# A Nanobody on an Antibiotic Biosynthesis Monooxygenase

The target is an antibiotic biosynthesis monooxygenase from Colwelliaceae, shown here as a sequence that may be one domain of it.

Target sequence: MKSALLSIVLLLVTTYVQATPTNNKQVRESMKFGMQAVLIAAEGKGDELANFMLEASETVSKMDGCILYLVQQSLIDNSKVLVTELWDNKESHAASLTNEAVRAIIMKAKPIIIGMDHNPAKYIGGHGI

Starting nanobody, numbered sequentially along the chain: EVQLVESGGGVVQPGGSLRLSCVASRIPLAGLSIAWYRQTPGNQRDWLATIYFFGIINYADSVKGRFTVSRDNAKNTVYLQMNSLRPEDTALYYCRDYMYSYWGQGTLVTVSS

Folding the sequences together gives this model.
Amino acid sequence: MKSALLSIVLLLVTTYVQATPTNNKQVRESMKFGMQAVLIAAEGKGDELANFMLEASETVSKMDGCILYLVQQSLIDNSKVLVTELWDNKESHAASLTNEAVRAIIMKAKPIIIGMDHNPAKYIGGHGI
Amino acid sequence: EVQLVESGGGVVQPGGSLRLSCVASRIPLAGLSIAWYRQTPGNQRDWLATIYFFGIINYADSVKGRFTVSRDNAKNTVYLQMNSLRPEDTALYYCRDYMYSYWGQGTLVTVSS
């Protein structure tokens, strides 16, 4: 007869994470997020693309966290539509790109979009807002 | 906090295929534009392809026709399908989020007989 000694070691690891005391004046750590985007239209489609981006701007400008959403068209190369954005944070900007109404407008524009450049930025300051 | 993790690298013979994965965490992939790069020692990272958040895909001429990018938003994953691999495709492969500048750590692909 073999007696098996079952040693049950119950490891109750209660990781008690004590909140480390920090400065009592906790400021919400948020940094305004900027985006400078260039959408590139197919040949002869710059005006149409600009109009699609204006249509999108009507939805985007009403979204939580949108501070600024400007649509401009290059005078040098009219196929380039420039979108200048400022947001409360990256997450608000990311939500705008998953919004179904915004995506529906972008899907209409998709056949005439041949490229896009992004320049994400931290807001430093300036005039106009 | 946002992370991109590449996987699927390995050793493969010339003419073979590999599929690389880029998994995003803590942000919905549907809002991201993802680019693939590769790097050999002592060289700059070479751009290979970009998939934009709205689904347009651009390829570098050097890989057009051999490499295919796809995404699966439900799995928060972008794929790079690499076919007809050549020894010169040996490199460390990275994904990058173009919208917010997140980088992965890379996955190694070695093409040798």
């Amino acid at each position: 007869m073999k007696s098996a000694l079952l040693s049950i070691v119950l490891l109750l690891v209660t990781t008690y994470v004590q909140a480390t005391p920090t400065n009592n004046k906790q400021v919400r750590e948020s940094m305004k997020f900027g985006m400078q985007a260039v959408l590139i239209a197919a040949e002869g489609k710059g005006d149409e693309l600009a109009n699609f981006m204006l249509e999108a701007s009507e939805t985007v400008s009403k979204m939580d966290g949108c501070i600024l959403y400007l649509v401009q068209q290059s005078l040098i190369d009219n196929s380039k539509v420039l979108v200048t954005e400022l947001w409360d944070n990256k997450e608000s900007h990311a939500a705008s790109l998953t919004n179904e109404a915004v995506r529906a407008i972008i899907m209409k524009a998709k056949p005439i979009i041949i490229g896009m450049d992004h320049n994400p930025a931290k807001y430093i300051g300036g005039h106009g807002i | 906090e946002v992370q991109l993790v590449e996987s699927g690298g390995g050793v493969v013979q010339p003419g073979g295929s590999l599929r690389l994965s880029c998994v995003a965490s803590r942000i919905p992939l549907a809002g991201l534009s993802i680019a693939w790069y590769r790097q050999t020692p002592g060289n700059q990272r070479d751009w290979l392809a970009t998939i934009y958040f709205f689904g347009i895909i651009n390829y570098a001429d050097s890989v057009k026709g051999r490499f295919t990018v796809s995404r699966d938003n439900a799995k928060n994953t972008v794929y790079l399908q690499m076919n007809s691999l050549r020894p010169e495709d040996t490199a460390l492969y990275y994904c990058r989020d173009y919208m917010y500048s997140y980088w992965g750590q890379g996955t190694l692909v070695t093409v040798s007989s």

Every structure and every outcome below comes from computation, not measurement, so read each statement about binding as a prediction.

## The first and second loops

If the nanobody carried methionine in place of Gly31, would its predicted binding to the target get stronger? Gly31 sits in the first binding loop (CDR1) and, having no side chain, only grazes the target's Leu97 and Thr98.

No, it is predicted to weaken, so the starting design remains the parent sequence. Met31 does reach the target's Leu97 and Arg103, and the binder's Phe54 picks up Lys110. But the whole modelled pose shifts: Ala30 loses the hydrogen bond from its backbone to Arg103, and Phe53 comes away from Leu97. The new nonpolar contact probably doesn't repay those losses.

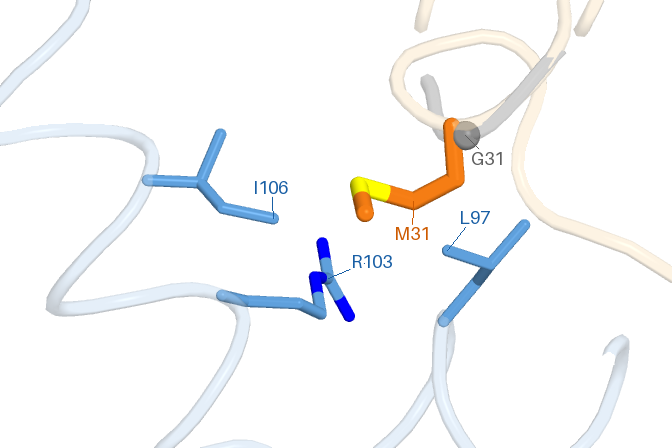
Methionine (orange) in place of Gly31 (gray), with the old binder laid onto the new pose and the target's Leu97, Arg103 and Ile106 in blue. In every panel, a dashed line is a polar contact in that particular model; the text follows the consensus of the predictions, so the two can differ.

Is this binder improved by serine in place of Tyr52? Tyr52, in the second loop (CDR2), lies against the target's Met116 and His118, and its side chain hydrogen-bonds to the backbone of Met116.

It appears not; predicted binding worsens, and the parent sequence is unchanged. Ser52 holds no lasting contact with the target, and the one gain is Phe54 meeting Lys110. Serine keeps a hydroxyl but has no ring, so it is likely too small to replace what tyrosine does here.

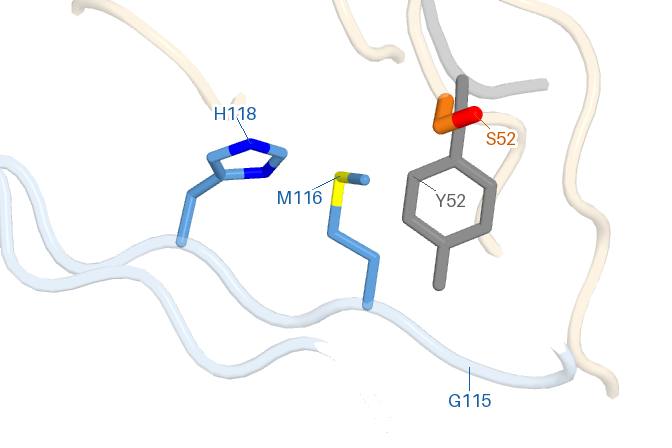
Serine in place of Tyr52, near the target's Gly115, Met116 and His118.

I would be grateful to learn whether the mutant with glycine in place of Phe53 is expected to keep, gain or lose binding to the target. Phe53, next along the second loop, rests on the target's Leu97 and Met116.

It is likely to lose binding, and by a large margin in the prediction; the parent sequence stays. The model offers no dependable placement for this mutant, so its new contacts can't be read. Removing a large aromatic side chain from a nonpolar patch is a plausible cause.

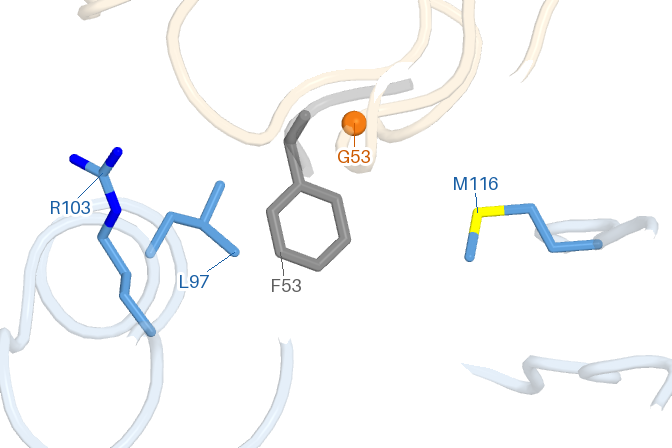
Glycine in place of Phe53, near the target's Leu97, Arg103 and Met116.

Explain whether the mutant with glutamate in place of Gly31 gains or loses predicted affinity for the target compared with the parent sequence. As before, Gly31 in the first loop only skims Leu97 and Thr98.

It loses predicted affinity and is set aside. Glu31 now lies against the target's Thr98, but the pose shifts again. Ala30's backbone bond to Arg103 disappears, as it did with methionine, while Phe53 leaves Met116 and Tyr100 leaves His93. The shared loss at Ala30 may explain part of both results.

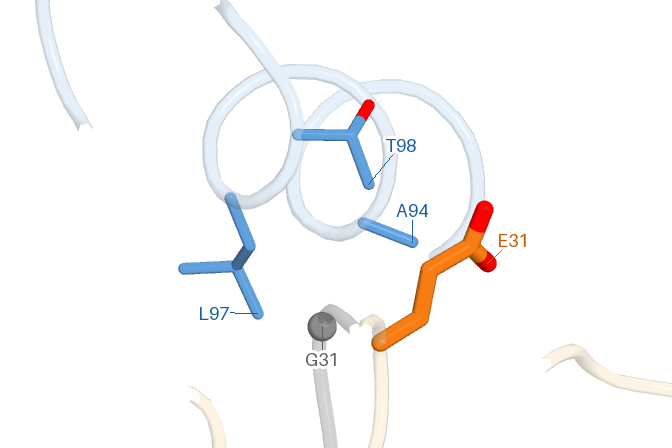
Glutamate in place of Gly31, near the target's Ala94, Leu97 and Thr98.

## The third loop and position 54

Claim: the mutant with glutamate in place of Tyr100 and the parent sequence are predicted to bind the target about equally. True or false? Tyr100, in the third loop (CDR3), nestles among the target's Phe33, Lys90, His93 and Ala94. Its side chain also hydrogen-bonds to His93 and to the backbone of Ala94.

False; the mutant is predicted to bind worse, and the parent sequence holds. Glu100 keeps no lasting contact, even with the positively charged Lys90 close by. Nearby, Phe53 trades Met116 for Ile106, and Met99 trades Leu97 for Phe33. A charged side chain without a ring probably can't stand in for tyrosine's mix of packing and hydrogen bonding.

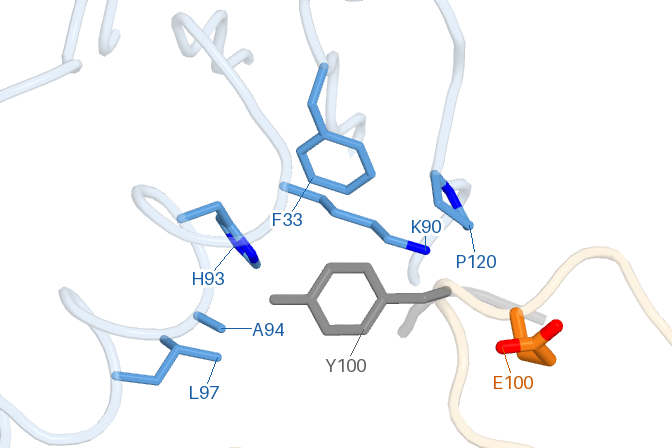
Glutamate in place of Tyr100, near the target's Phe33, Lys90, His93, Ala94, Leu97 and Pro120.

If the nanobody carried histidine in place of Phe54, would its predicted binding get stronger? Phe54, in the second loop, is surrounded by nonpolar target residues: Ile106, Ile113 and Met116.

No, it is expected to weaken, and the parent sequence carries on. The model doesn't settle on a reliable placement, so no new contacts can be described. Histidine is also a ring, but a more polar one, which likely suits these greasy neighbors less well.

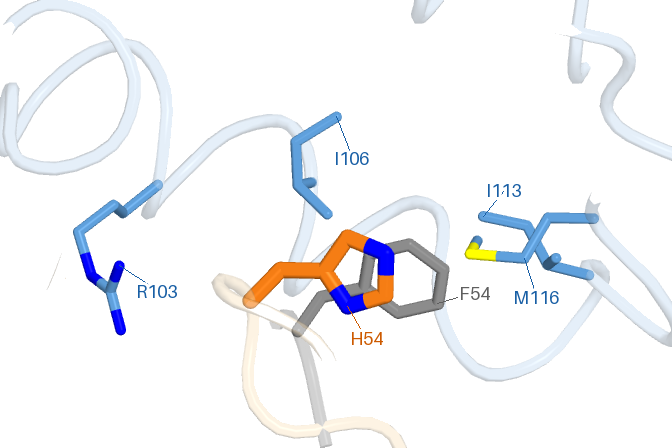
Histidine in place of Phe54, near the target's Arg103, Ile106, Ile113 and Met116.

Is this binder improved by valine in place of Phe54? The residue being replaced is the same one, set against Ile106, Ile113 and Met116.

It appears not; predicted binding hardly changes, and the parent sequence is kept. Val54 stays on Ile106 and Met116, gives up Ile113, and gains a hydrogen bond from its backbone to Lys110. Elsewhere, Phe53 reaches His118 and Tyr102 hydrogen-bonds to Lys90. Valine is smaller but still nonpolar, which may be why it is tolerated where histidine is not.

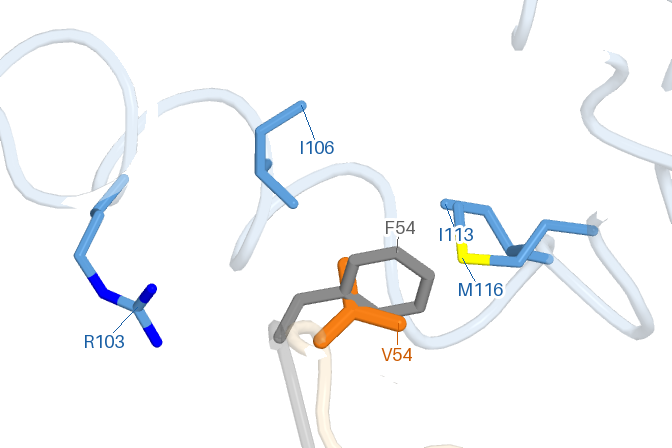
Valine in place of Phe54, near the target's Arg103, Ile106, Ile113 and Met116.

## From the first loop back to the second

I would be grateful to learn whether the mutant with tyrosine in place of Ser33 is expected to keep, gain or lose binding. Ser33, in the first loop, has only slight contact with the target's His118.

It is likely to lose binding, so the parent sequence doesn't change. Tyr33 makes more contacts of its own, lying on Leu97 and His118 and hydrogen-bonding to His118. The cost falls on its neighbors: Ala30 loses its bond to Arg103, Phe54 loses Ile113, and Tyr100 loses its packing on His93. The larger side chain may be crowding residues that were already well placed.

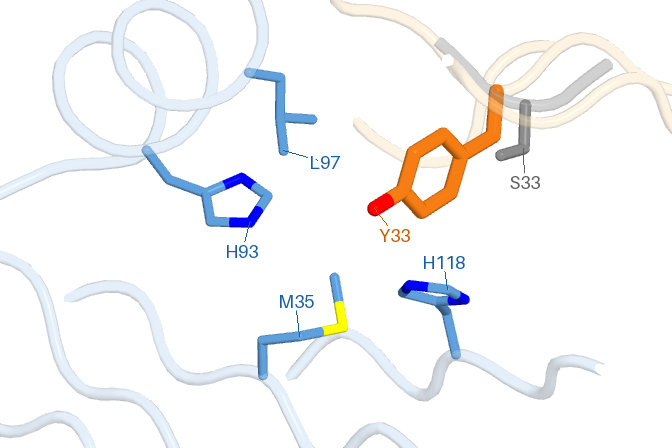
Tyrosine in place of Ser33, near the target's Met35, His93, Leu97 and His118.

Explain whether the mutant with leucine in place of Phe53 gains or loses predicted affinity compared with the parent sequence. Phe53 covers Leu97 and Met116.

It loses predicted affinity, though less severely than the glycine mutant, and it is not carried forward. Leu53 keeps Leu97 but lets go of Met116, and Ala30's bond to Arg103 is lost as well. Phe54 gains Lys110 and Ile56 gains Gly115, without making up the difference. Leucine is nonpolar but lacks the aromatic ring, which seems to matter here.

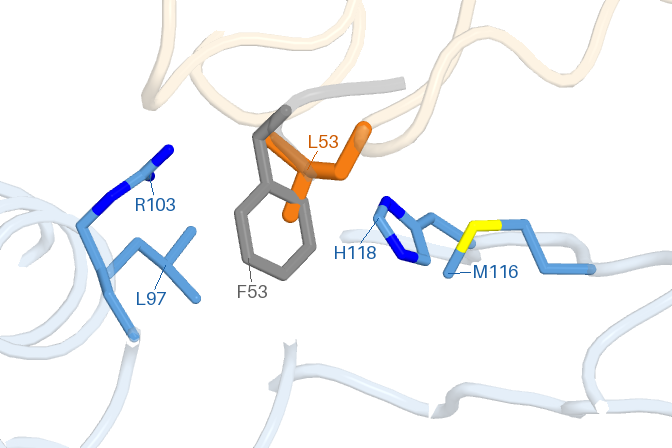
Leucine in place of Phe53, near the target's Leu97, Arg103, Met116 and His118.

Claim: the mutant with leucine in place of Ile56 and the parent sequence are predicted to bind about equally. True or false? Ile56, near the end of the second loop, touches the target's Ile113.

False; the mutant is predicted to bind far better, and it becomes the new parent sequence. Leu56 sits on Ile114 instead of Ile113. Around it, Tyr52 adds Gly115, the side chain of Asn58 hydrogen-bonds to the backbone of Ile114, and Tyr102 hydrogen-bonds to Lys90. Both residues are nonpolar and equal in size, so the benefit probably comes from leucine's different shape and the contacts that follow, though these don't fully account for so large a gain.

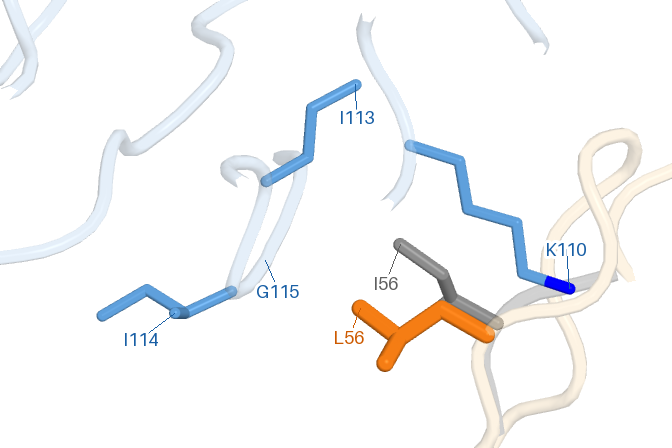
Leucine in place of Ile56, near the target's Lys110, Ile113, Ile114 and Gly115.

If the nanobody, now with Leu56, carried phenylalanine in place of Tyr52, would its predicted binding get stronger? In this parent sequence Tyr52 lies against Gly115, Met116 and His118.

No, it is predicted to weaken greatly, and the Leu56 design remains the parent. Phe52 still covers Met116 and His118 but loses Gly115, and Ser33 loses its hydrogen bond to His118. Leu56 gains Ile113 and Met99 gains His93. The change removes only a hydroxyl, so that polar group likely matters, yet the parent model shows no hydrogen bond from it at this stage. The contacts leave the size of the drop partly unexplained.

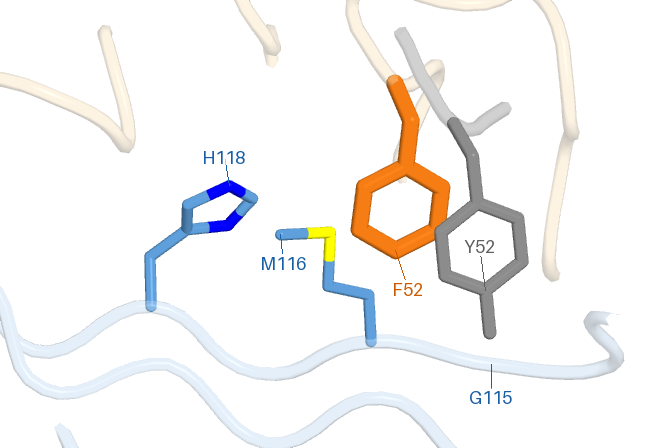
Phenylalanine in place of Tyr52, near the target's Gly115, Met116 and His118.

## Between the third loop and the first

Is this binder improved by leucine in place of Tyr98? Tyr98, in the third loop, rests on the target's His118.

It appears so; predicted binding improves, and the design with Leu56 and Leu98 is the new parent sequence. Leu98 touches the same His118, and no other contact is seen to change. The contacts therefore don't explain the gain; they show only that a smaller, nonpolar side chain serves at this spot.

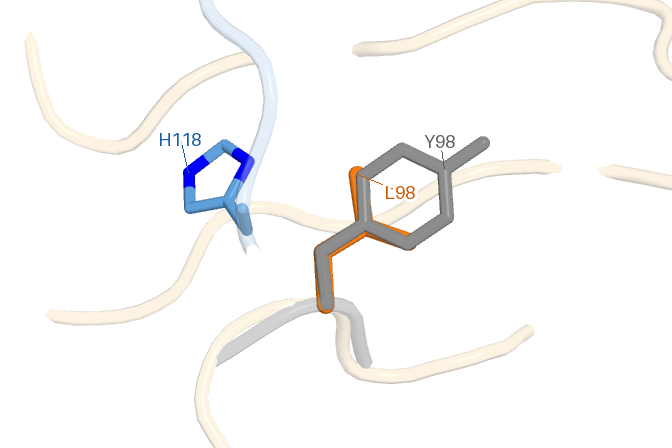
Leucine in place of Tyr98, near the target's His118.

I would be grateful to learn whether the mutant with tyrosine in place of Gly31 is expected to keep, gain or lose binding. Gly31 still does little more than brush Leu97 and Thr98.

It is likely to keep it, at about the same level, so the parent sequence stays. Tyr31 lies on Leu97, Thr98 and Arg103. Meanwhile Ile27 leaves Ala94, Ser33 loses its packing on His118, and Phe53 leaves Leu97. Gains and losses may roughly cancel.

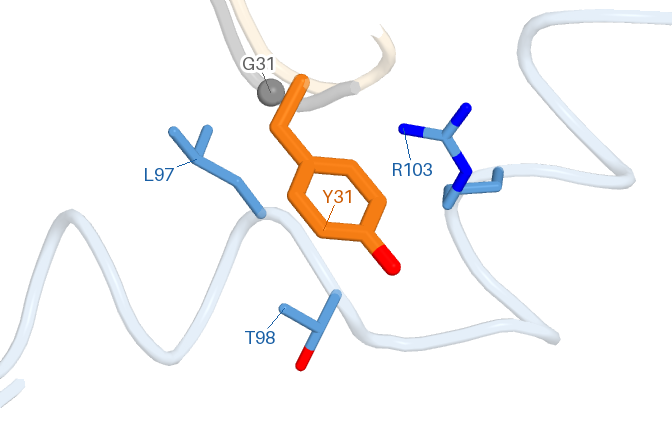
Tyrosine in place of Gly31, near the target's Leu97, Thr98 and Arg103.

Explain whether the mutant with proline in place of Leu98 gains or loses predicted affinity compared with the parent sequence. Leu98 sits on His118.

It loses predicted affinity, and Leu98 is retained. Pro98 still touches His118, but Ser33 loses its packing there, and Tyr52 gives up Gly115 and His118 while regaining a hydrogen bond to the backbone of Met116. Met99 also gains Met35. The harm seems to lie in the surroundings more than in residue 98's own contact.

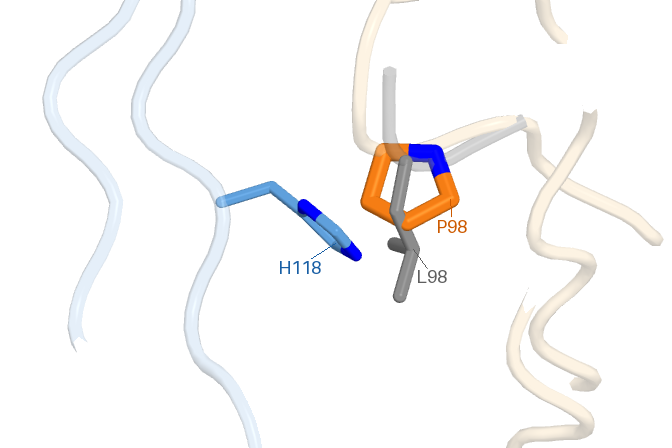
Proline in place of Leu98, near the target's His118.

Claim: the mutant with serine in place of Gly31 and the parent sequence are predicted to bind about equally. True or false? Gly31 makes only its usual faint contact with Leu97 and Thr98.

True, about equally, and the parent sequence is kept. Ser31 packs against Ala94 and Leu97, and its side chain hydrogen-bonds to the backbone of Ala94. Met99 also gains Met35 and His93. A small polar residue fits, but the added contacts bring no predicted benefit.

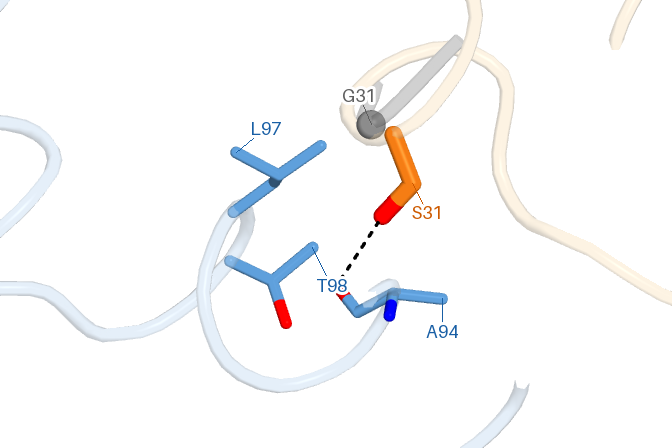
Serine in place of Gly31, near the target's Ala94, Leu97 and Thr98.

## The second loop at Phe53

If the nanobody carried isoleucine in place of Phe53, would its predicted binding get stronger? In the current parent sequence Phe53 covers Leu97, Ile106 and Met116, and its backbone hydrogen-bonds to Arg103.

No, it is predicted to weaken greatly, and the parent sequence stands. Ile53 keeps the backbone bond to Arg103 but none of the packing. Ser33 loses its packing on His118, Tyr52 loses Gly115, and Asn58 loses its bond to the backbone of Ile114. As with leucine, a nonpolar side chain without a ring appears not to be enough.

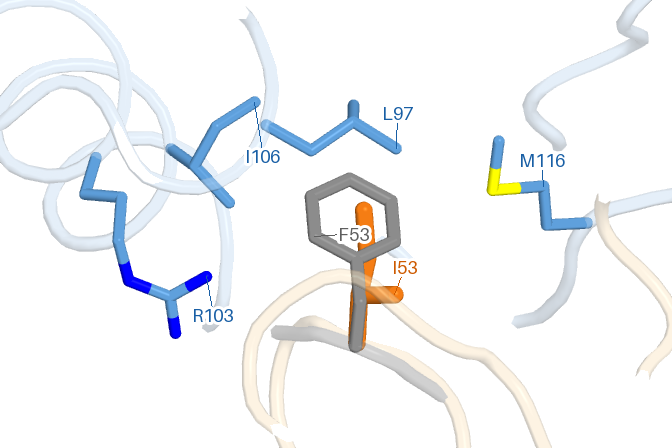
Isoleucine in place of Phe53, near the target's Leu97, Arg103, Ile106 and Met116.

## The assembled interface

The best design overall carries two changes from the start, leucine in place of Ile56 and leucine in place of Tyr98, and is predicted to bind far better than the starting nanobody.

Final nanobody: EVQLVESGGGVVQPGGSLRLSCVASRIPLAGLSIAWYRQTPGNQRDWLATIYFFGLINYADSVKGRFTVSRDNAKNTVYLQMNSLRPEDTALYYCRDLMYSYWGQGTLVTVSS

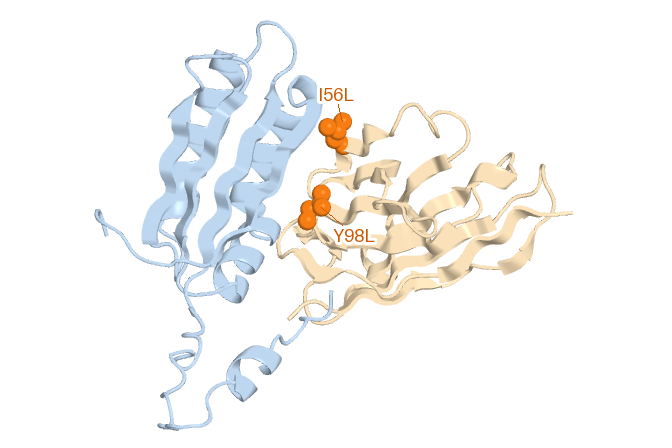
The whole final complex, with the target in pale blue, the binder in pale orange, and the side chains that differ from the start as orange spheres.

## What this target wants from a binder

The predictions favor an aromatic, nonpolar core in the second loop. Position 53 wants phenylalanine, since glycine, leucine and isoleucine all do worse. Position 54 needs a nonpolar side chain: phenylalanine and valine serve about equally, while histidine does not. Position 52 wants tyrosine complete with its hydroxyl, and position 56 favors leucine over isoleucine.

In the third loop, Tyr100 combines packing with hydrogen bonds at His93 and Ala94, and glutamate is a poor substitute. Position 98 favors leucine over both tyrosine and proline, for reasons the contacts leave open.

The first loop calls for restraint. At position 31, glycine, serine and tyrosine come out about level, while methionine and glutamate do worse, and tyrosine at position 33 hurts. Ala30's backbone bond to Arg103 seems worth protecting: all four mutants that visibly lose it are predicted to bind worse, though other contacts change in each of them.

What to avoid, then, is losing the ring at 53, putting charge at 100, or adding bulk at 33. A new contact is not a gain in itself; check what its neighbors give up.